Side-chain swaps in a minibinder for an Enterococcus Rep protein

The target, a Rep family protein from Enterococcus: MSEKIIKGRDWAFIVYPESAPENWREVLDETRMRWVESPLHDKDFNPDGTPKKPHWHVMLSADGPITLKAINKIIEPLNTPAPQKVGSGRGMIRYFIRFCCKVLNKE

The starting binder, a 79-residue minibinder: NKEEILELLEIFEKKIGNKDLTVVLGDSEISYDKKTQRLTFEYEGFRMVFPVESRKQLRIAFNIIKAVFIGTDVEVELQ

Modelled complex:
Amino acid sequence: MSEKIIKGRDWAFIVYPESAPENWREVLDETRMRWVESPLHDKDFNPDGTPKKPHWHVMLSADGPITLKAINKIIEPLNTPAPQKVGSGRGMIRYFIRFCCKVLNKE
Amino acid sequence: NKEEILELLEIFEKKIGNKDLTVVLGDSEISYDKKTQRLTFEYEGFRMVFPVESRKQLRIAFNIIKAVFIGTDVEVELQ
Repeated sequence: MSEKIIKGRDWAFIVYPESAPENWREVLDETRMRWVESPLHDKDFNPDGTPKKPHWHVMLSADGPITLKAINKIIEPLNTPAPQKVGSGRGMIRYFIRFCCKVLNKE
Repeated sequence: NKEEILELLEIFEKKIGNKDLTVVLGDSEISYDKKTQRLTFEYEGFRMVFPVESRKQLRIAFNIIKAVFIGTDVEVELQ
């Protein structure tokens, strides 16, 4: 049965400097995929007012749909939380930028 | 700003060859690493990375940068 396997072209995840290997960008570079990183977010807070850990927002873009299993294998060395599928169309890169621009405008 | 990004892309396109190249204008930077064949665009702390092994891939990268930061209607050129 080809039950629902989550596939997507664009996958967003968070990279923590505290957890990721120093060469995490090389891991992404070696995929030869397109990718984007935000500025470091080090001024965010949890709903209870405590500081969030510093982090980058990253998006990795494939030429065609890839499974969640495939993206997890690619980003496993980065020690990230689970990645999220980004919606389809040209708006996916715009989604990433709009999200991160909102955070940047607070700084 | 939009004008700086457009100017940066024009300068880069005219100077790019089979060599390393970095061009900086205002808060924007674009660079090409010949050894790894990767193009990097940086703007206000954002960093985008593209594989560029051909003129076609260079055009795709430029069109994506324009679509994201300038909001031009460039879907026709994204093949």

The site centers on the target's Arg34 to Glu37 strand, flanked by Asp29, Arg32, Pro39 and a helix carrying Ile93 to Cys101. The binder's fourth strand pairs with that strand, and its second helix meets the target helix.

All structures here are modeled, and every verdict on binding is a computed prediction, not a measurement. Each variant is compared with the baseline, the best design so far. Swapped residues always belong to the binder.

1. Problem: Are Thr36 to Asp, Gly45 to Val, Phe46 to Tyr and Arg47 to Phe likely to reinforce the interaction? Solution: No, they likely undermine it badly. No reliable complex emerges. Strand residue Arg47 had formed a salt bridge with target Glu37, which phenylalanine cannot do, but any of the swaps may contribute.

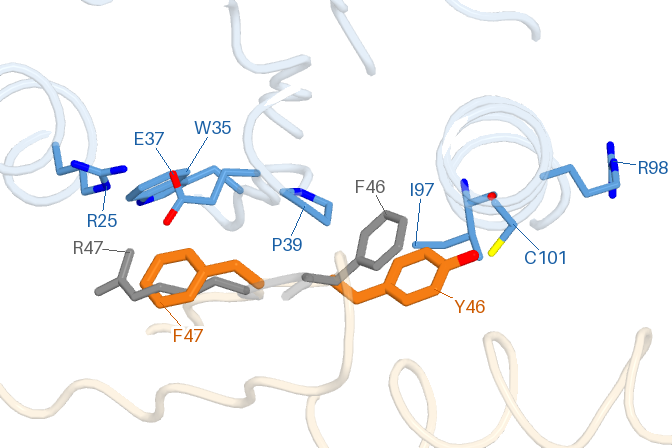
Phe46 to Tyr and Arg47 to Phe, overlaid on the earlier pose near target Glu37 and Ile97, with old side chains gray, new ones orange and target residues blue. In every panel, a dashed line is a polar contact in that particular model; the description keeps to bonds found in a majority of the models.

2. Problem: How would Phe46 to Ile and Pro51 to Glu change the interaction? Solution: They are predicted to weaken it greatly. Phe46 lay against target Ser38, Pro39, Phe96 and Ile97; the shorter isoleucine reaches only Pro39. Glu51 gains a salt bridge to target Arg32 but leaves Arg34, so lost packing seems to outweigh the charge pair.

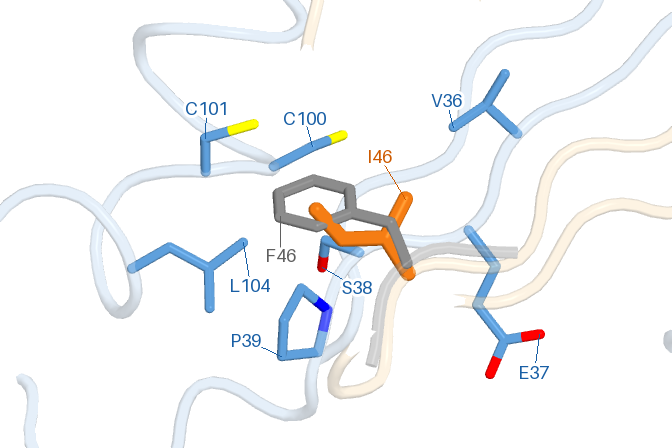
Phe46 to Ile beside target Ser38 and Pro39.

3. Problem: Would Ser31 to Thr, Pro51 to Lys and Val74 to Leu make a stronger or weaker candidate? Solution: Much weaker, the model suggests. The binder finds no dependable placement. Only Pro51 had steady contacts, with target Arg32 and Arg34, which may repel a lysine.

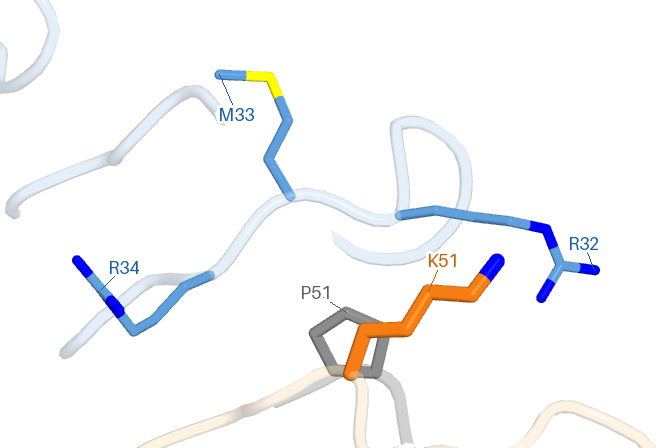
Pro51 to Lys beside target Arg32 and Arg34.

4. Problem: With Phe50 to Asp and Ala67 to Ser, is binding tighter or looser? Solution: Far looser, by prediction. The complex cannot be modeled with confidence. Helix residue Ala67 only grazed target Arg94, whereas Phe50 packed against target Arg34, which apparently prefers a nonpolar neighbor here to an opposite charge.

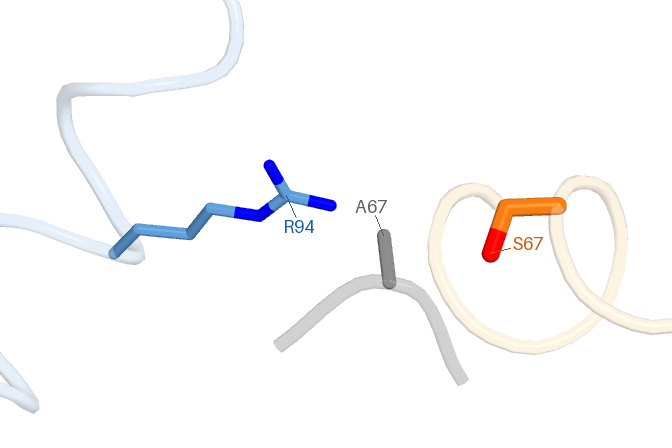
Ala67 to Ser, overlaid on the earlier pose near target Arg94.

5. Problem: Arg38 to Asn, Val49 to Glu and Phe69 to Ile would impair recognition. True? Solution: True, predicted recognition falls sharply. The binder shifts, position 38 loses its salt bridge to target Asp29, and position 69 its faint touch on target Ile97. Glu49 still pairs with target Trp35 but brings a probably unwelcome negative charge near Asp29.

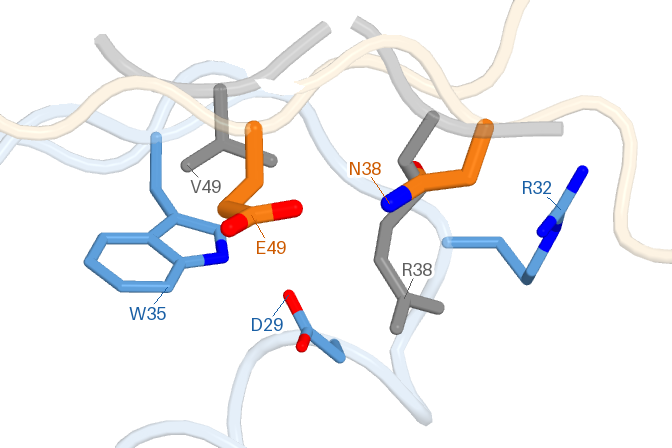
Val49 to Glu and Arg38 to Asn near target Asp29, Arg32 and Trp35.

6. Problem: Are Phe46 to Tyr and Ile64 to Tyr likely to reinforce the interaction? Solution: Yes, they likely do, and this becomes the baseline. Tyr46 trades target Phe96 for Cys101 and hydrogen-bonds to the Ile97 backbone. On the helix, Tyr64 turns glancing contacts with target Arg34 and Ile93 into packing and hydrogen-bonds to target Ser61. Either swap could be responsible.

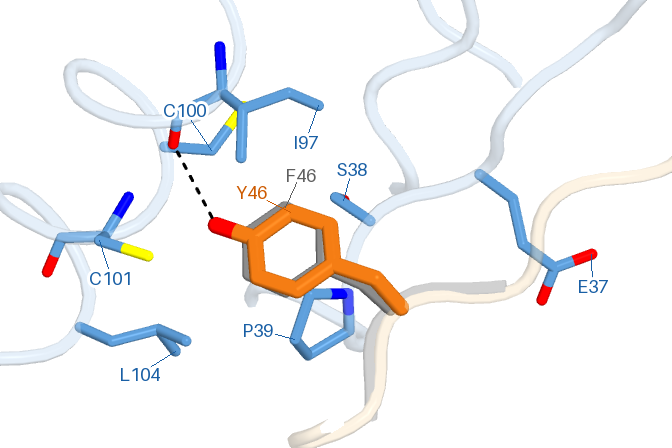
Phe46 to Tyr among target Pro39, Ile97 and Cys101.

7. Problem: How would Pro51 to Leu, Ala67 to Val, Phe69 to Tyr and Glu77 to Leu change the interaction? Solution: The model has them weakening it severely. Leu51 only brushes target Arg32 and Arg34, where proline's compact ring sat snugly. As the binder moves, position 67 exchanges a backbone hydrogen bond to target Arg94 for packing on Ile93. The other swaps make no steady contact.

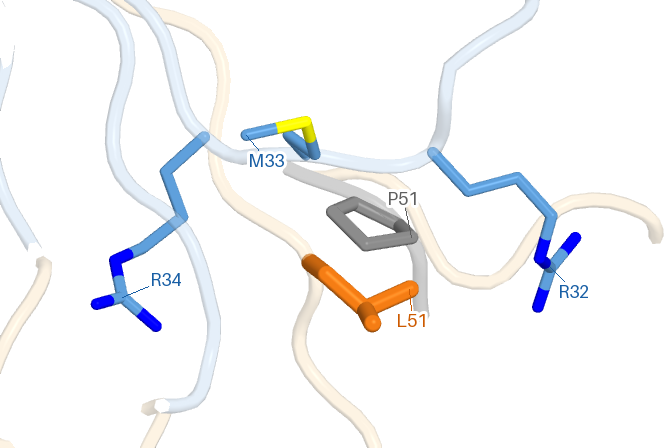
Pro51 to Leu beside target Arg32 and Arg34.

8. Problem: Would Tyr46 to Phe, Phe50 to Leu and Leu78 to Met make a stronger or weaker candidate? Solution: Stronger, the prediction suggests, so all are kept. In a shifted pose, Phe46 gives up the hydrogen bond but adds target Val36 and Val103, suggesting that the ring matters more than the hydroxyl. Leu50 still packs against target Arg34, while Met78 has no lasting contact.

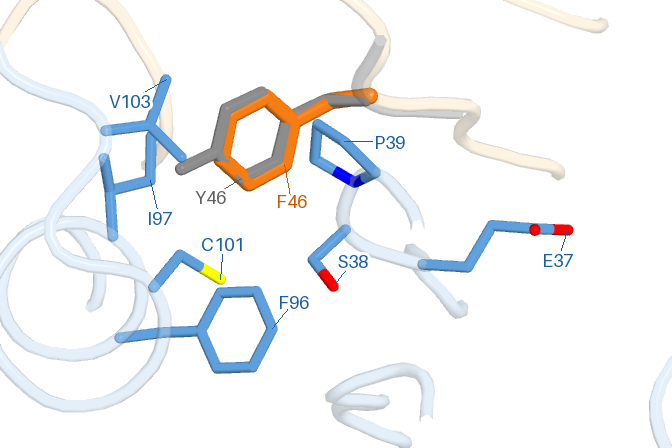
Tyr46 to Phe among target Pro39, Ile97 and Val103.

9. Problem: With Met48 to Gln, Leu50 to Lys, Tyr64 to Arg and Gly71 to Pro, is binding tighter or looser? Solution: It is expected to be much looser. Lys50 and Arg64 both put positive charge beside target Arg34, and repulsion is a plausible cause. Tyrosine's bond to target Ser61 disappears, and polar Gln48 now lies against nonpolar target Val36.

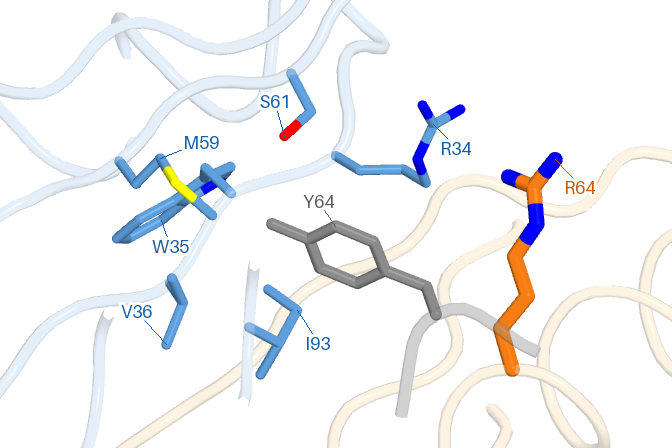
Tyr64 to Arg near target Arg34, Met59 and Ser61.

10. Problem: Leu25 to Ile, Met48 to Val, Tyr64 to Ile and Met78 to Phe would impair recognition. True? Solution: Not true; predicted recognition improves, and this is the new baseline. The binder resettles, with Val48 keeping target Val36 and adding Ile93. Ile64 also meets Ile93, leaving target Arg34, Met59 and Ser61. Phe78 skims target Arg9, and Ile25 has no steady contact. Closer hydrophobic packing around Ile93 may explain the gain.

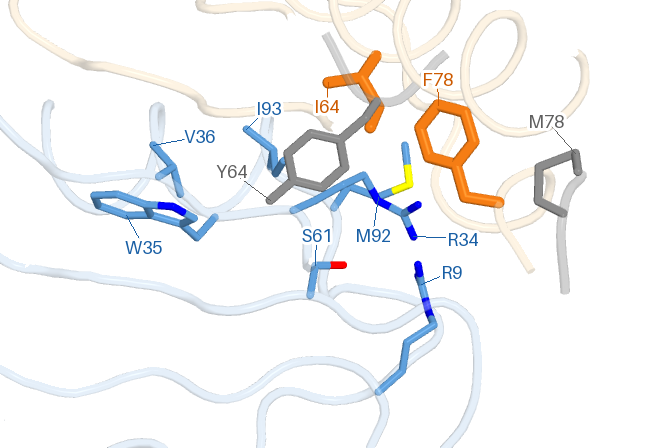
Tyr64 to Ile and Met78 to Phe near target Ile93, Arg34 and Arg9.

11. Problem: Are Tyr43 to Met, Leu50 to Trp and Val68 to Met likely to reinforce the interaction? Solution: No, they likely undermine it heavily. Tyr43 and Val68 both covered target Ile97, and neither methionine does. Trp50 still meets target Arg34, but its bulk may help displace the binder.

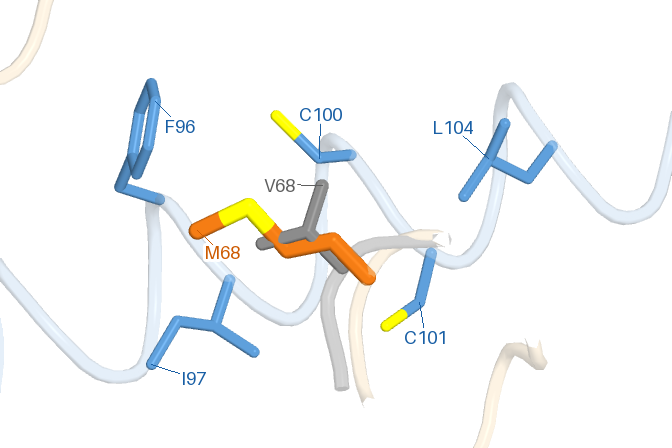
Val68 to Met near target Phe96 and Ile97, with the old binder overlaid on the new pose.

12. Problem: How would Thr36 to Phe, Phe46 to Tyr and Phe78 to Tyr change the interaction? Solution: They likely leave it about the same, so the baseline stands. Tyr46 hydrogen-bonds to the target Cys101 backbone, and Tyr78 packs against target Arg9, Arg34 and Gly91. These gains may offset the loss of Thr36's backbone bond to target Arg32 and binder Arg38's salt bridge.

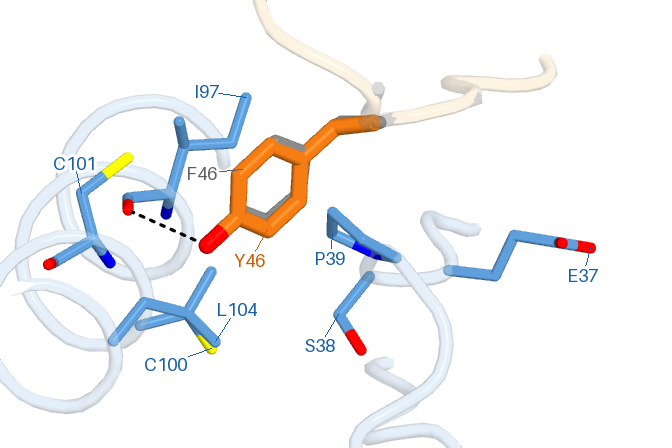
Phe46 to Tyr among target Pro39, Ile97 and Cys101.

13. Problem: Would Val49 to Asp and Glu53 to Pro make a stronger or weaker candidate? Solution: Far weaker, according to the model. No trustworthy arrangement appears. Aspartate suits strands poorly and may be repelled by target Asp29, while proline cannot keep Glu53's salt bridge to target Arg32.

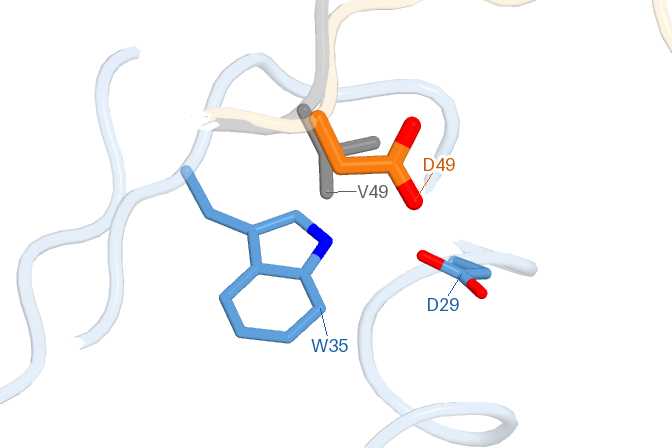
Val49 to Asp, overlaid on the earlier pose near target Asp29 and Trp35.

14. Problem: With Arg38 to Tyr, Thr72 to Asp and Glu75 to His, is binding tighter or looser? Solution: Neither; predicted binding is similar, and the baseline stays. Tyr38 replaces the salt bridge to target Asp29 with a hydrogen bond to its backbone and packs against target Arg32 without repulsion. That may balance the loop's diminished contacts with target Arg94 and Arg90.

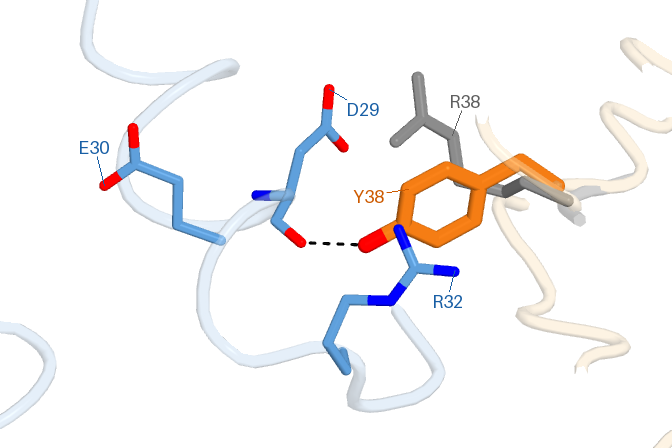
Arg38 to Tyr beside target Asp29 and Arg32.

15. Problem: Leu50 to Ile, Asp73 to Leu, Glu75 to Gln and Phe78 to Gly would impair recognition. True? Solution: True, it is predicted to suffer greatly. Ile50 still meets target Arg34, but the swapped loop positions all lose contact and the binder shifts. Asp73's salt bridge to target Arg94 and packing on Tyr95 may be the costliest losses.

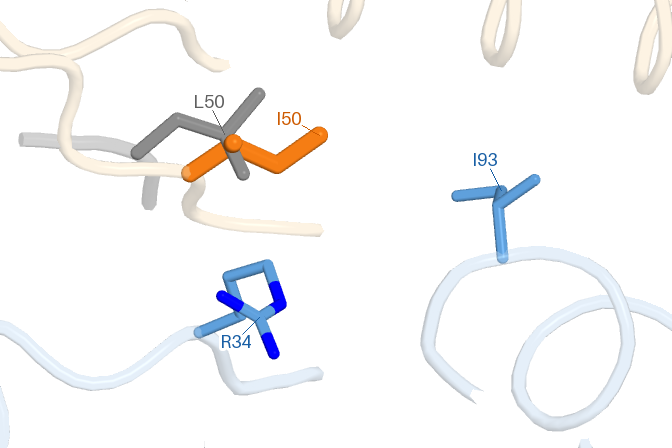
Leu50 to Ile beside target Arg34 and Ile93.

16. Problem: Are Thr36 to Gln, Phe46 to Trp and Thr72 to Tyr likely to reinforce the interaction? Solution: No, they likely weaken it markedly. Gln36 keeps the backbone bond to target Arg32, but Tyr72 loses the one to target Arg94. Trp46 reaches target Glu37, whose salt bridge with binder Arg47 breaks, perhaps through crowding.

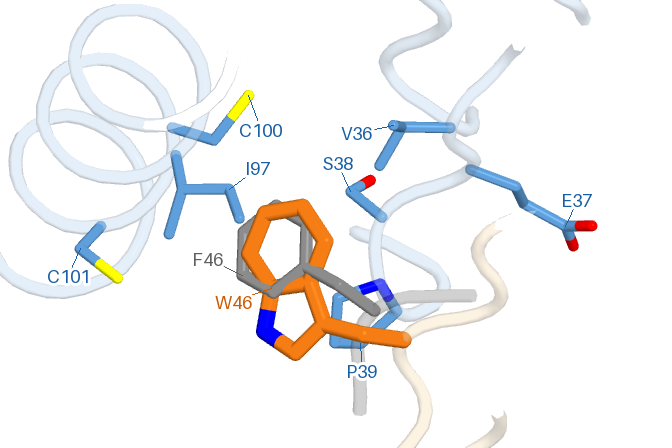
Phe46 to Trp beside target Glu37, Pro39 and Ile97.

17. Problem: How would Leu50 to Met and Val74 to Ala change the interaction? Solution: Little change is predicted, and neither is kept. Flexible, nonpolar methionine packs against target Arg34 as leucine does, and position 74 still just grazes target Met92. Binder Thr36 loses its backbone bond at no evident cost.

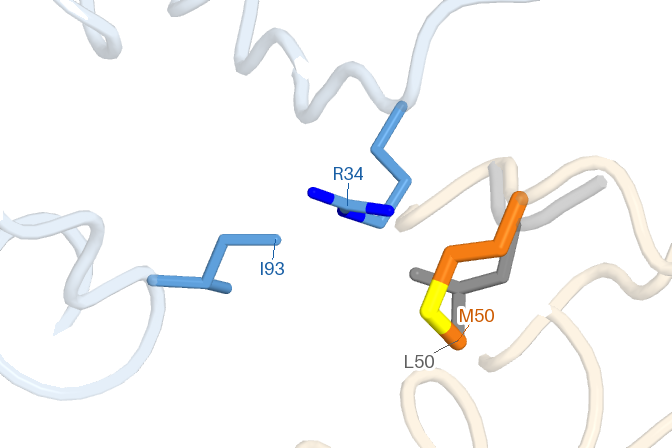
Leu50 to Met beside target Arg34 and Ile93.

18. Problem: Would Phe46 to Trp, Glu53 to Gly and Val68 to Trp make a stronger or weaker candidate? Solution: Much weaker, the prediction indicates. Both tryptophans make broad contacts, yet binder Tyr43, Val48 and Pro51 lose target Ile97, Ile93 and Met33, respectively, as though wedged away. Gly53 also forfeits the salt bridge to target Arg32.

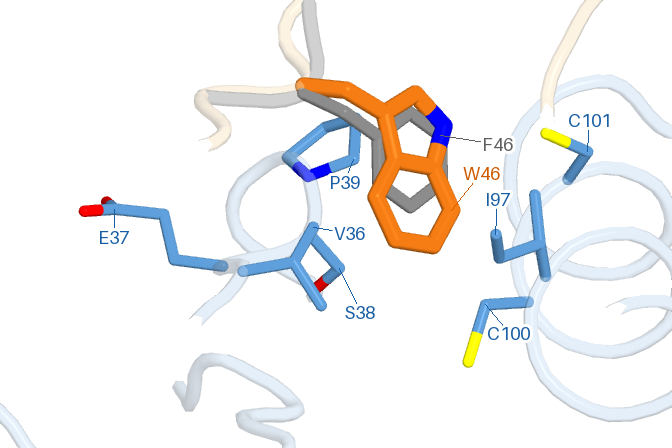
Phe46 to Trp among target Val36, Ile97 and Cys101.

19. Problem: With Phe46 to Trp and Val49 to Leu, is binding tighter or looser? Solution: Far looser, as modeled. The swapped positions' own contacts do not explain this, since both keep their partners. Binder Tyr43, Val48 and Pro51 again lose packing, so tryptophan may be too large, though it is never tested alone.

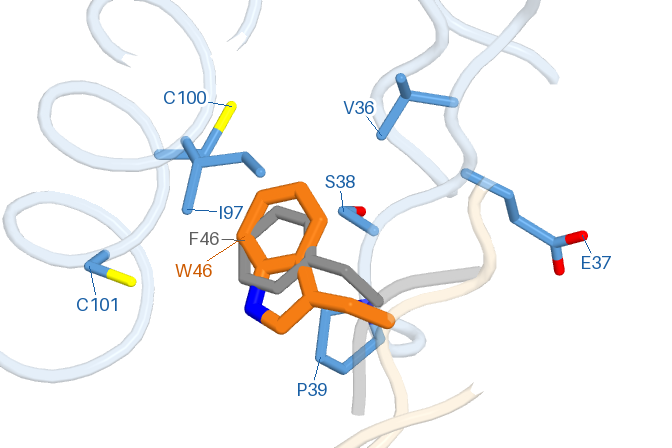
Phe46 to Trp among target Glu37, Pro39 and Ile97.

The best design is variant 10, with a confidently modeled interface and far better predicted binding than the start. Its net swaps are Leu25 to Ile, Met48 to Val, Phe50 to Leu and Leu78 to Phe.

Its sequence: NKEEILELLEIFEKKIGNKDLTVVIGDSEISYDKKTQRLTFEYEGFRVVLPVESRKQLRIAFNIIKAVFIGTDVEVEFQ

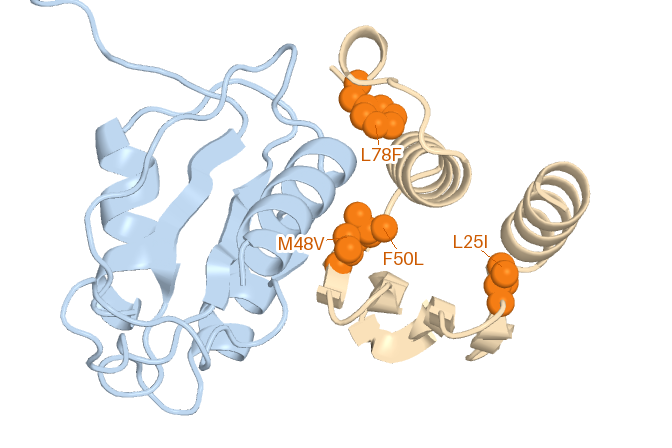
The final complex, with the target pale blue, the binder pale orange and side chains that differ from the start as orange spheres.

Because swaps come in groups, single-position preferences remain inferences. The predictions favor a binder strand whose Arg47 and Val49 pair with target Glu37 and Trp35. They favor phenylalanine or tyrosine at binder position 46, between target Pro39 and the helix, leucine or methionine at 50 against target Arg34, and proline at 51. Binder Val48, Ile64, Val68 and Tyr43 cover target Ile93 and Ile97, while binder Glu53 and Asp73 supply negative charges for target Arg32 and Arg94.

The predictions disfavor isoleucine at binder position 46, tryptophan at 46, 50 or 68, acidic residues at 49 or 50, and positive charges at 50, 51 or 64, near the target's arginines.